# Recognizing a Fur family transcriptional regulator with a minibinder

The site on this Fur family regulator from Cytophagales poses a mixed chemical problem. Its helices expose aliphatic and aromatic side chains among polar ones, while neighboring loops and strands present carboxylates and backbone groups. A 64-residue binder must cover the oily surface without stranding polar groups away from water. Every complex here is a model, and every binding outcome a prediction drawn from it.

Target: MNLEFVKNKVTQSGLKFTHQRMVIYNALYNAEEHPTAELVFDQIKLANPTVSLGTVYKTLDSFVQAGIIQKFMDQNGLMRFDAIVEAHSHLYCMESHEIRDYRNVELEKLLNEFIQSHPIAGFQVDEISVVFKGFKKPEIFN

Starting binder: SEAPFPPETLIAFLLAMLRGPRRARRRGGGRFSDEELAELKARLERAKTLEEQIRIMDEFQARR

Computed backbone of the complex, before any changes:
């Protein structure tokens, strides 16, 4: 992935590729977790005083529509965003609200095979994303 | 012919792309020397357009 790829995705969706949109993308990509729009805004607001939370929301949704990020709802009803350009699954810790990337090629194959053999009437599946909800095990136990 | 972007934002993007996703990042991977970063910054400052800046970024990414 390079900047030209991101720019082309944004412009192909009908959006102008601006410095402000790049600042928001960088904040998302560098986040340690799958941030909410509020966390992204908090990370950039001091250096970017003209950016509003509403602008961050609109920009992140525009990036989802352009296919360069994805969004999902956590168990608390908060919208989370992920700068991954490759399909994968997530582990959600119900206690800490931490989200970790999880990828298993066998799981991806199984899900695709299921959809192939059980097509959804009137609907084309482009992508499957799975969230495993649970709890982190203590790292010092066992 | 789009106007150039601030070099700091472009450098942050390049370094993030070279390191990979935030949770899978390699220690020290995708780093440039202080001399390489100074060269990158100077070239991005001299560039007249975003398109030229993108070409410069692609050159540096290809070094890695």
């Amino acid at each position: 992935m390079n900047l030209e790829f991101v720019k082309n995705k944004v412009t192909q969706s009908g959006l102008k590729f601006t410095h402000q949109r790049m600042v928001i993308y960088n904040a998302l990509y560098n986040a340690e977790e799958h941030p909410t729009a509020e966390l992204v805004f908090d990370q950039i607001k001091l250096a970017n005083p003209t950016v509003s939370l509403g602008t961050v929301y609109k920009t992140l949704d525009s990036f989802v529509q352009a296919g360069i990020i994805q969004k999902f709802m956590d168990q608390n009803g908060l919208m989370r965003f992920d700068a991954i350009v490759e399909a994968h699954s997530h582990l959600y810790c119900m206690e800490s609200h931490e989200i970790r990337d999880y990828r298993n090629v066998e799981l991806e194959k199984l899900l695709n095979e299921f959809i192939q053999s059980h097509p959804i009437a009137g609907f084309q599946v482009d992508e499957i994303s799975v969230v495993f909800k649970g709890f982190k095990k203590p790292e010092i136990f066992n | 012919s789009e106007a150039p972007f601030p070099p700091e934002t472009l450098i942050a993007f390049l370094l993030a792309m070279l390191r990979g996703p935030r949770r899978a990042r390699r220690r020290g991977g995708g780093r440039f020397s202080d001399e390489e970063l100074a060269e990158l910054k100077a070239r991005l400052e001299r560039a007249k357009t975003l398109e030229e800046q993108i070409r410069i970024m692609d050159e540096f990414q290809a070094r890695r």

Each step mutates the parent, the best binder so far.

## Phenylalanine 13 to isoleucine

Phe13, in the binder's first helix, lies against target Asn2, Leu3, Val6, Met22 and Tyr25. With isoleucine in place, the binder is predicted to fall far short of the parent. No reliable pose emerges. A smaller, branched side chain probably cannot fill the space the ring spans.

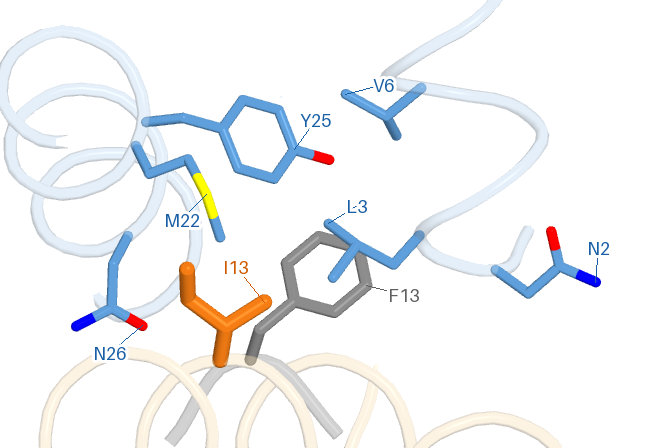
Phenylalanine 13 to isoleucine near Leu3, Val6, Met22 and Tyr25, with the old side chain gray, the new orange and target residues blue. The close-ups each come from a single predicted structure, whose polar contacts are dashed; the description keeps to bonds found in a majority of the models.

## Glycine 20 to proline

The binder's loop residue Gly20 only grazes target Tyr29. Proline lowers the predicted affinity, and the binder's placement becomes uncertain. Its ring may forbid a backbone conformation that glycine allows.

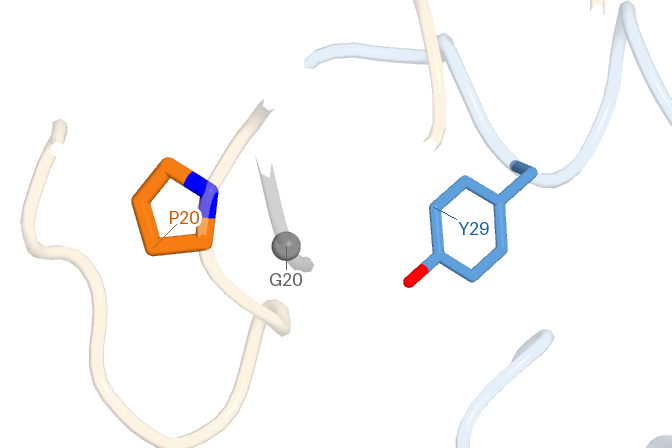
Glycine 20 to proline near target Tyr29, overlaid on the parent's pose.

## Leucine 10 to alanine

Leu10, in the first helix, rests on target Met22. The alanine variant is predicted to bind far worse, with no dependable pose. Trimming leucine to a methyl group likely leaves a hydrophobic gap.

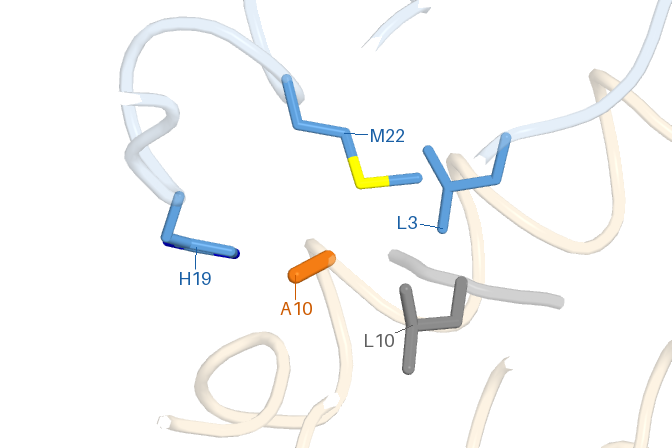
Leucine 10 to alanine near target Leu3, His19 and Met22, overlaid on the parent's pose.

## Alanine 12 to leucine

Ala12, on the same helix, brushes target Asn26 and Asn30. With leucine, predicted binding stays about the same. Leu12 still only skims Asn26, although binder Pro21 gains contact with target Tyr29. This polar edge seems to offer extra hydrocarbon little, and the parent is retained.

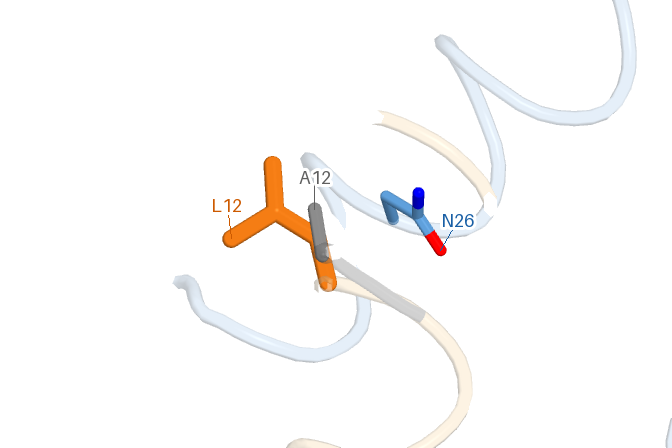
Alanine 12 to leucine beside target Asn26.

## Isoleucine 54 to valine

Ile54, in the third helix, nestles against target Leu3, Glu4 and Lys7. The valine variant is expected to lose affinity. Its pose is unresolved, but removing one carbon plausibly loosens the fit against these side chains.

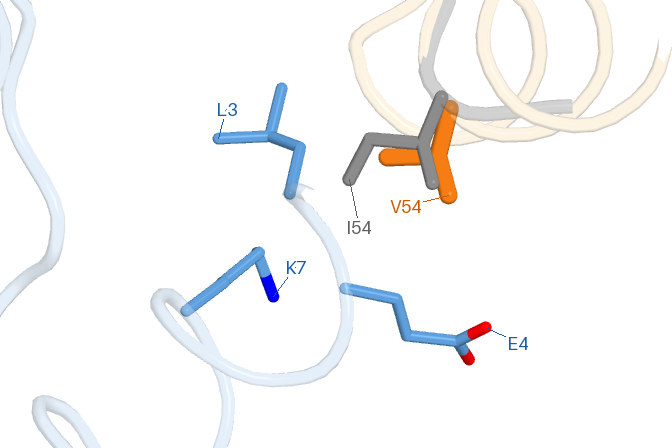
Isoleucine 54 to valine near target Leu3, Glu4 and Lys7, overlaid on the parent's pose.

## Threonine 9 to methionine

Thr9, in the first helix, touches target His19 and Met22, hydrogen-bonds to His19, and bonds through its backbone to Asn26. Should the binder carry methionine here, its predicted affinity falls. No trustworthy pose results. Methionine lacks the hydroxyl that suits histidine and may also be too long.

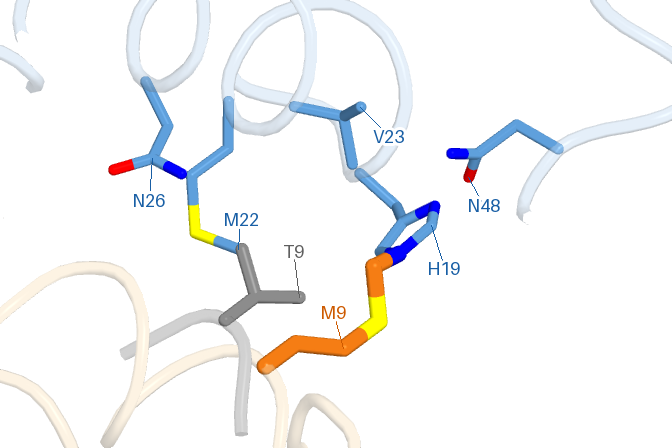
Threonine 9 to methionine near target His19, Met22 and Asn26.

## Methionine 57 to asparagine

Met57, in the third helix, has only glancing contact with target Leu3. With asparagine in place, the binder far outperforms the parent in prediction, and the mutation is kept.

Asn57 is just as marginal a contact, so its own interactions do not explain the gain. However, binder Asp58 now meets target Asn2 and hydrogen-bonds to the Leu3 backbone, while binder Pro21 reaches target Tyr29. The shorter side chain may let the helix settle against the target's amino terminus.

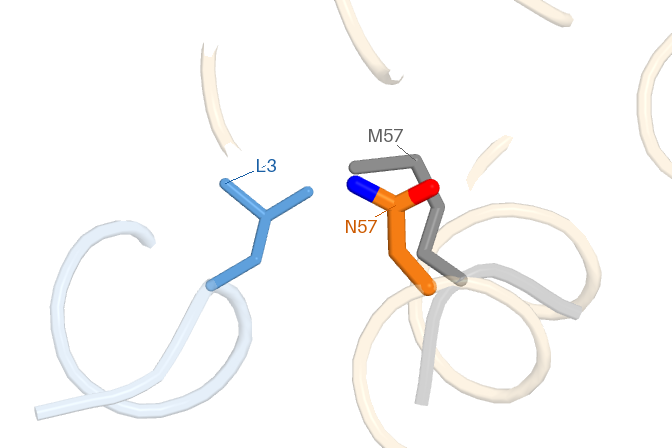
Methionine 57 to asparagine beside target Leu3.

## Alanine 12 to threonine, arginine 23 to tyrosine, aspartate 58 to valine

Ala12 grazes target Asn26, and Arg23, in the loop, grazes target Glu32. Asp58 touches target Asn2 and Leu3 and bonds to the backbone of Leu3 and Glu4, but sits near Glu4's like charge. Together, the mutations raise predicted affinity, and all three carry forward.

Thr12 rests against Asn26, Tyr23 against target His88, Asp101 and Arg103, and Val58 against Asn2. Binder Arg22 gains a salt bridge to Asp101, while Pro21 leaves target Tyr29. Added packing and relief of charge repulsion may outweigh the lost hydrogen bonds, but no single mutation can be credited.

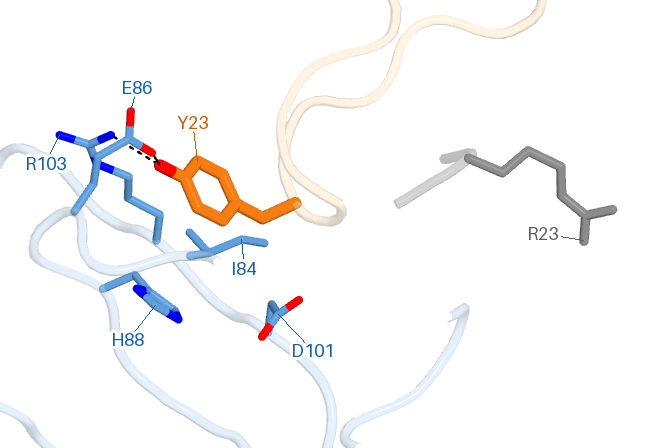
Arginine 23 to tyrosine near target His88, Asp101 and Arg103, with the parent overlaid on the new pose.

## Glutamate 2 to leucine

Glu2, near the binder's amino terminus, lightly touches target Lys7 and Phe17. The leucine variant is predicted to bind worse and is dropped. Leu2 merely skims Phe17, the salt bridge from binder Glu51 to Lys7 disappears, and binder Arg22 loses target Ala31 and Glu32. Negative charge near Lys7 probably helps more than a poorly buried leucine.

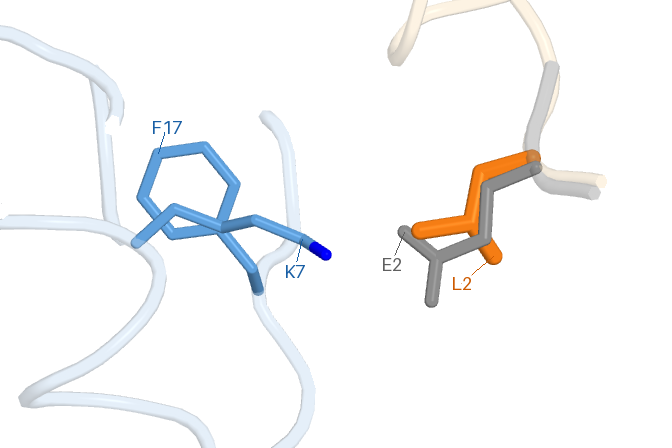
Glutamate 2 to leucine near target Lys7 and Phe17.

## Phenylalanine 5 to tyrosine, glutamate 51 to arginine, isoleucine 54 to valine

Phe5, in the opening loop, covers target Phe17, Thr18, His19 and Met22. In the third helix, Glu51 pairs with target Lys7, and Ile54 contacts Leu3, Glu4 and Lys7. Relative to the parent, predicted binding deteriorates sharply, leaving no credible pose.

Valine 54 was already unfavorable alone. Arginine may repel Lys7, and tyrosine's hydroxyl may be hard to accommodate, but their shares cannot be separated.

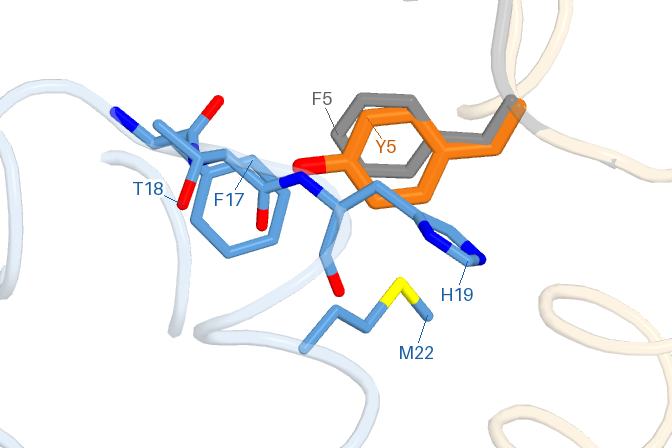
Phenylalanine 5 to tyrosine near target Phe17, Thr18, His19 and Met22, overlaid on the parent's pose.

## Arginine 25 to tyrosine, asparagine 57 to tyrosine, valine 58 to serine

The loop's Arg25 forms a salt bridge with target Glu32, while Asn57 and Val58 touch target Leu3 and Asn2 respectively. This variant is expected to lose much affinity.

Tyr57 still meets Leu3, but Tyr25 and Ser58 find no lasting partner. Binder Arg22 shifts to target Asn30, giving up its bridges to Asp82 and Asp101. The lost ion pairs are a plausible cause, though no mutation is isolated.

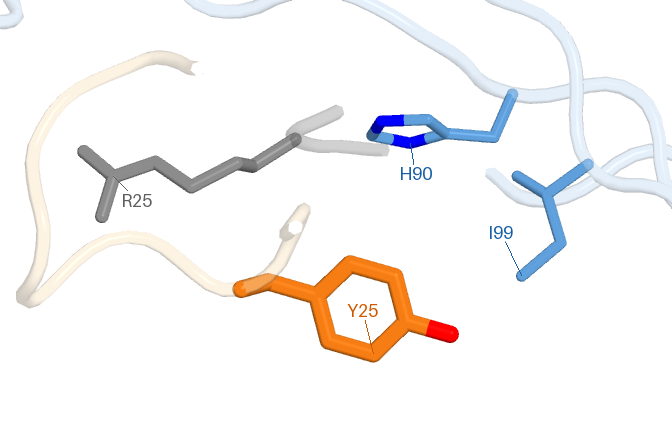
Arginine 25 to tyrosine with target His90 and Ile99, the parent overlaid on the new pose.

## Leucine 50 to tyrosine

Leu50, in the third helix, leans on target Phe17. Should tyrosine replace it, predicted affinity falls steeply. Tyr50 keeps that contact, but binder Thr12 loses target Asn26 and binder Phe13 loses target Asn2. The larger ring may nudge the first helix out of position.

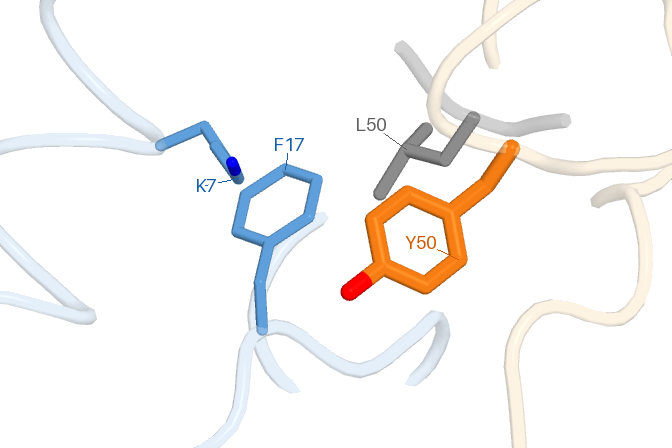
Leucine 50 to tyrosine near target Lys7 and Phe17.

## Phenylalanine 5 to valine

Phe5 spans target Phe17, Thr18, His19 and Met22. With valine in place, the modeled binder greatly underperforms the parent. Val5 reaches only His19 and Met22. Binder Ile54 picks up Phe17, but Glu51 loses its bridge to target Lys7. The patch appears to need phenylalanine's broad, nonpolar face.

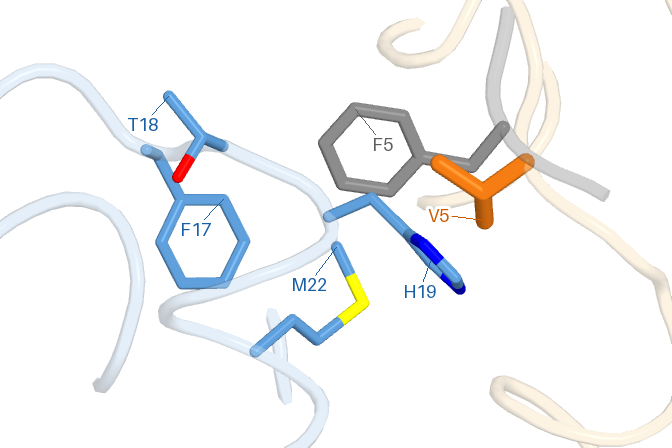
Phenylalanine 5 to valine near target Phe17, Thr18, His19 and Met22.

## Arginine 22 to lysine

The loop's Arg22 bridges to target Asp82 and Asp101, touches Glu32, and hydrogen-bonds to His34 and the Ala31 backbone. Lysine raises the predicted affinity, and this variant becomes the parent.

Lys22 touches target Asn30, pairs with Glu32 and makes a backbone-to-backbone hydrogen bond with Tyr29. Binder Tyr23 leaves target His88, Asp101 and Arg103 to meet Glu33 and bond similarly with Ala31, while Pro21 regains Tyr29. The loop seems to fit better when held by its main chain, with the positive charge preserved.

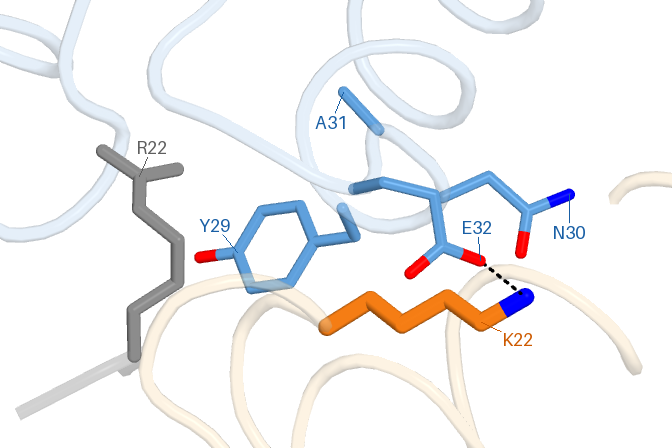
Arginine 22 to lysine near target Tyr29, Asn30, Ala31 and Glu32, with the parent overlaid on the new pose.

## Alanine 16 to valine, proline 21 to leucine, alanine 24 to arginine

Ala16, in the first helix, and Pro21, in the loop, both contact target Tyr29. Pro21 also meets target Ile84, and Ala24 grazes Ile84 and Asp101. The combined variant is predicted to bind far worse.

The pose shifts. Val16 keeps Tyr29 and Arg24 pairs with target Glu86, but Leu21 has no stable contact, and Lys22 loses its backbone bond and salt bridge. Proline's rigidity may have organized the loop, although any of these mutations could contribute.

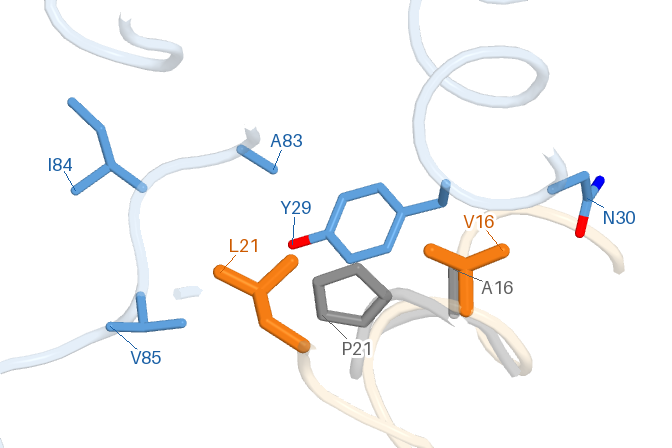
Proline 21 to leucine and alanine 16 to valine near target Tyr29 and Ile84, with the parent overlaid on the new pose.

## Methionine 17 to tyrosine

Met17, in the first helix, lies against target Met1, Tyr25 and Tyr29. With tyrosine, predicted binding deteriorates greatly. Tyr17 adds a hydrogen bond to the Met1 backbone but loses Tyr25, and binder Tyr23 loses its packing against target Asp82. Flexible methionine probably fits among these rings better than a rigid aromatic group.

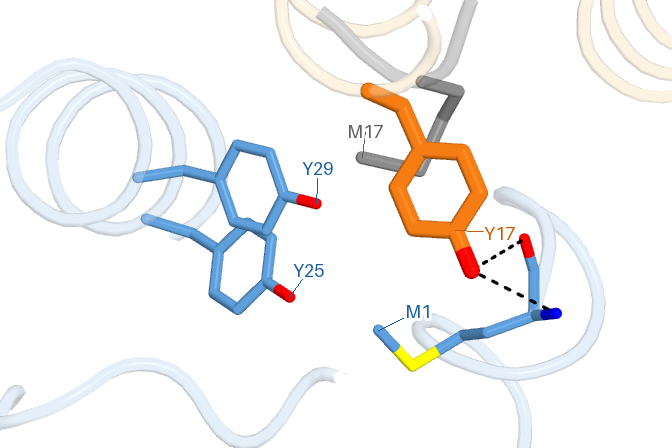
Methionine 17 to tyrosine near target Met1, Tyr25 and Tyr29.

## What the target asks of a binder

The best design carries Thr12, Lys22, Tyr23, Asn57 and Val58. It has a confidently modeled interface and is predicted to bind far better than the starting binder.

Final binder: SEAPFPPETLITFLLAMLRGPKYARRRGGGRFSDEELAELKARLERAKTLEEQIRINVEFQARR

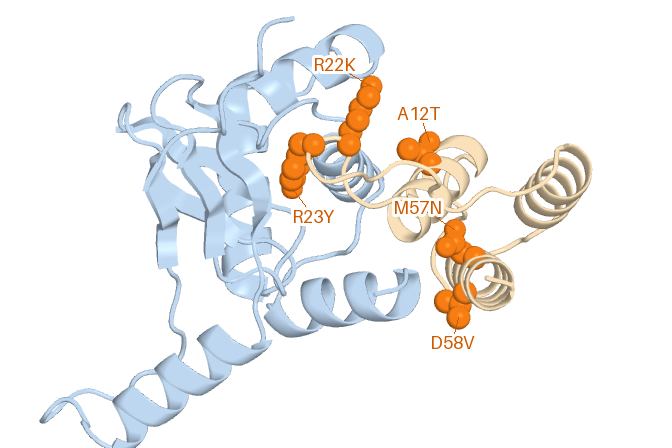
The final complex, with the target pale blue, the binder pale orange and side chains that differ from the start as orange spheres.

The predictions favor a closely fitted hydrophobic center: binder Phe5, Leu10 and Phe13 around target Met22, Met17 against target Tyr25 and Tyr29, Leu50 on target Phe17, and Ile54 beside target Leu3.

Around it, they favor a small hydroxyl-bearing residue at binder position 9 for target His19, acidic residues near target Lys7, and compact asparagine at position 57. In the binder's loop, they favor keeping Gly20, with Lys22 and Tyr23 bonding to the target's backbone and engaging Glu32 and Asp82. Support for Thr12, Pro21, Tyr23 and Val58 comes only from combined mutations.

The models argue against shrinking positions 5, 10, 13 or 54, placing tyrosine at 17 or 50, and trading the polar groups at 2 and 9 for hydrophobic ones. A new hydrogen bond or salt bridge appears to be worth little if it disturbs the surrounding fit.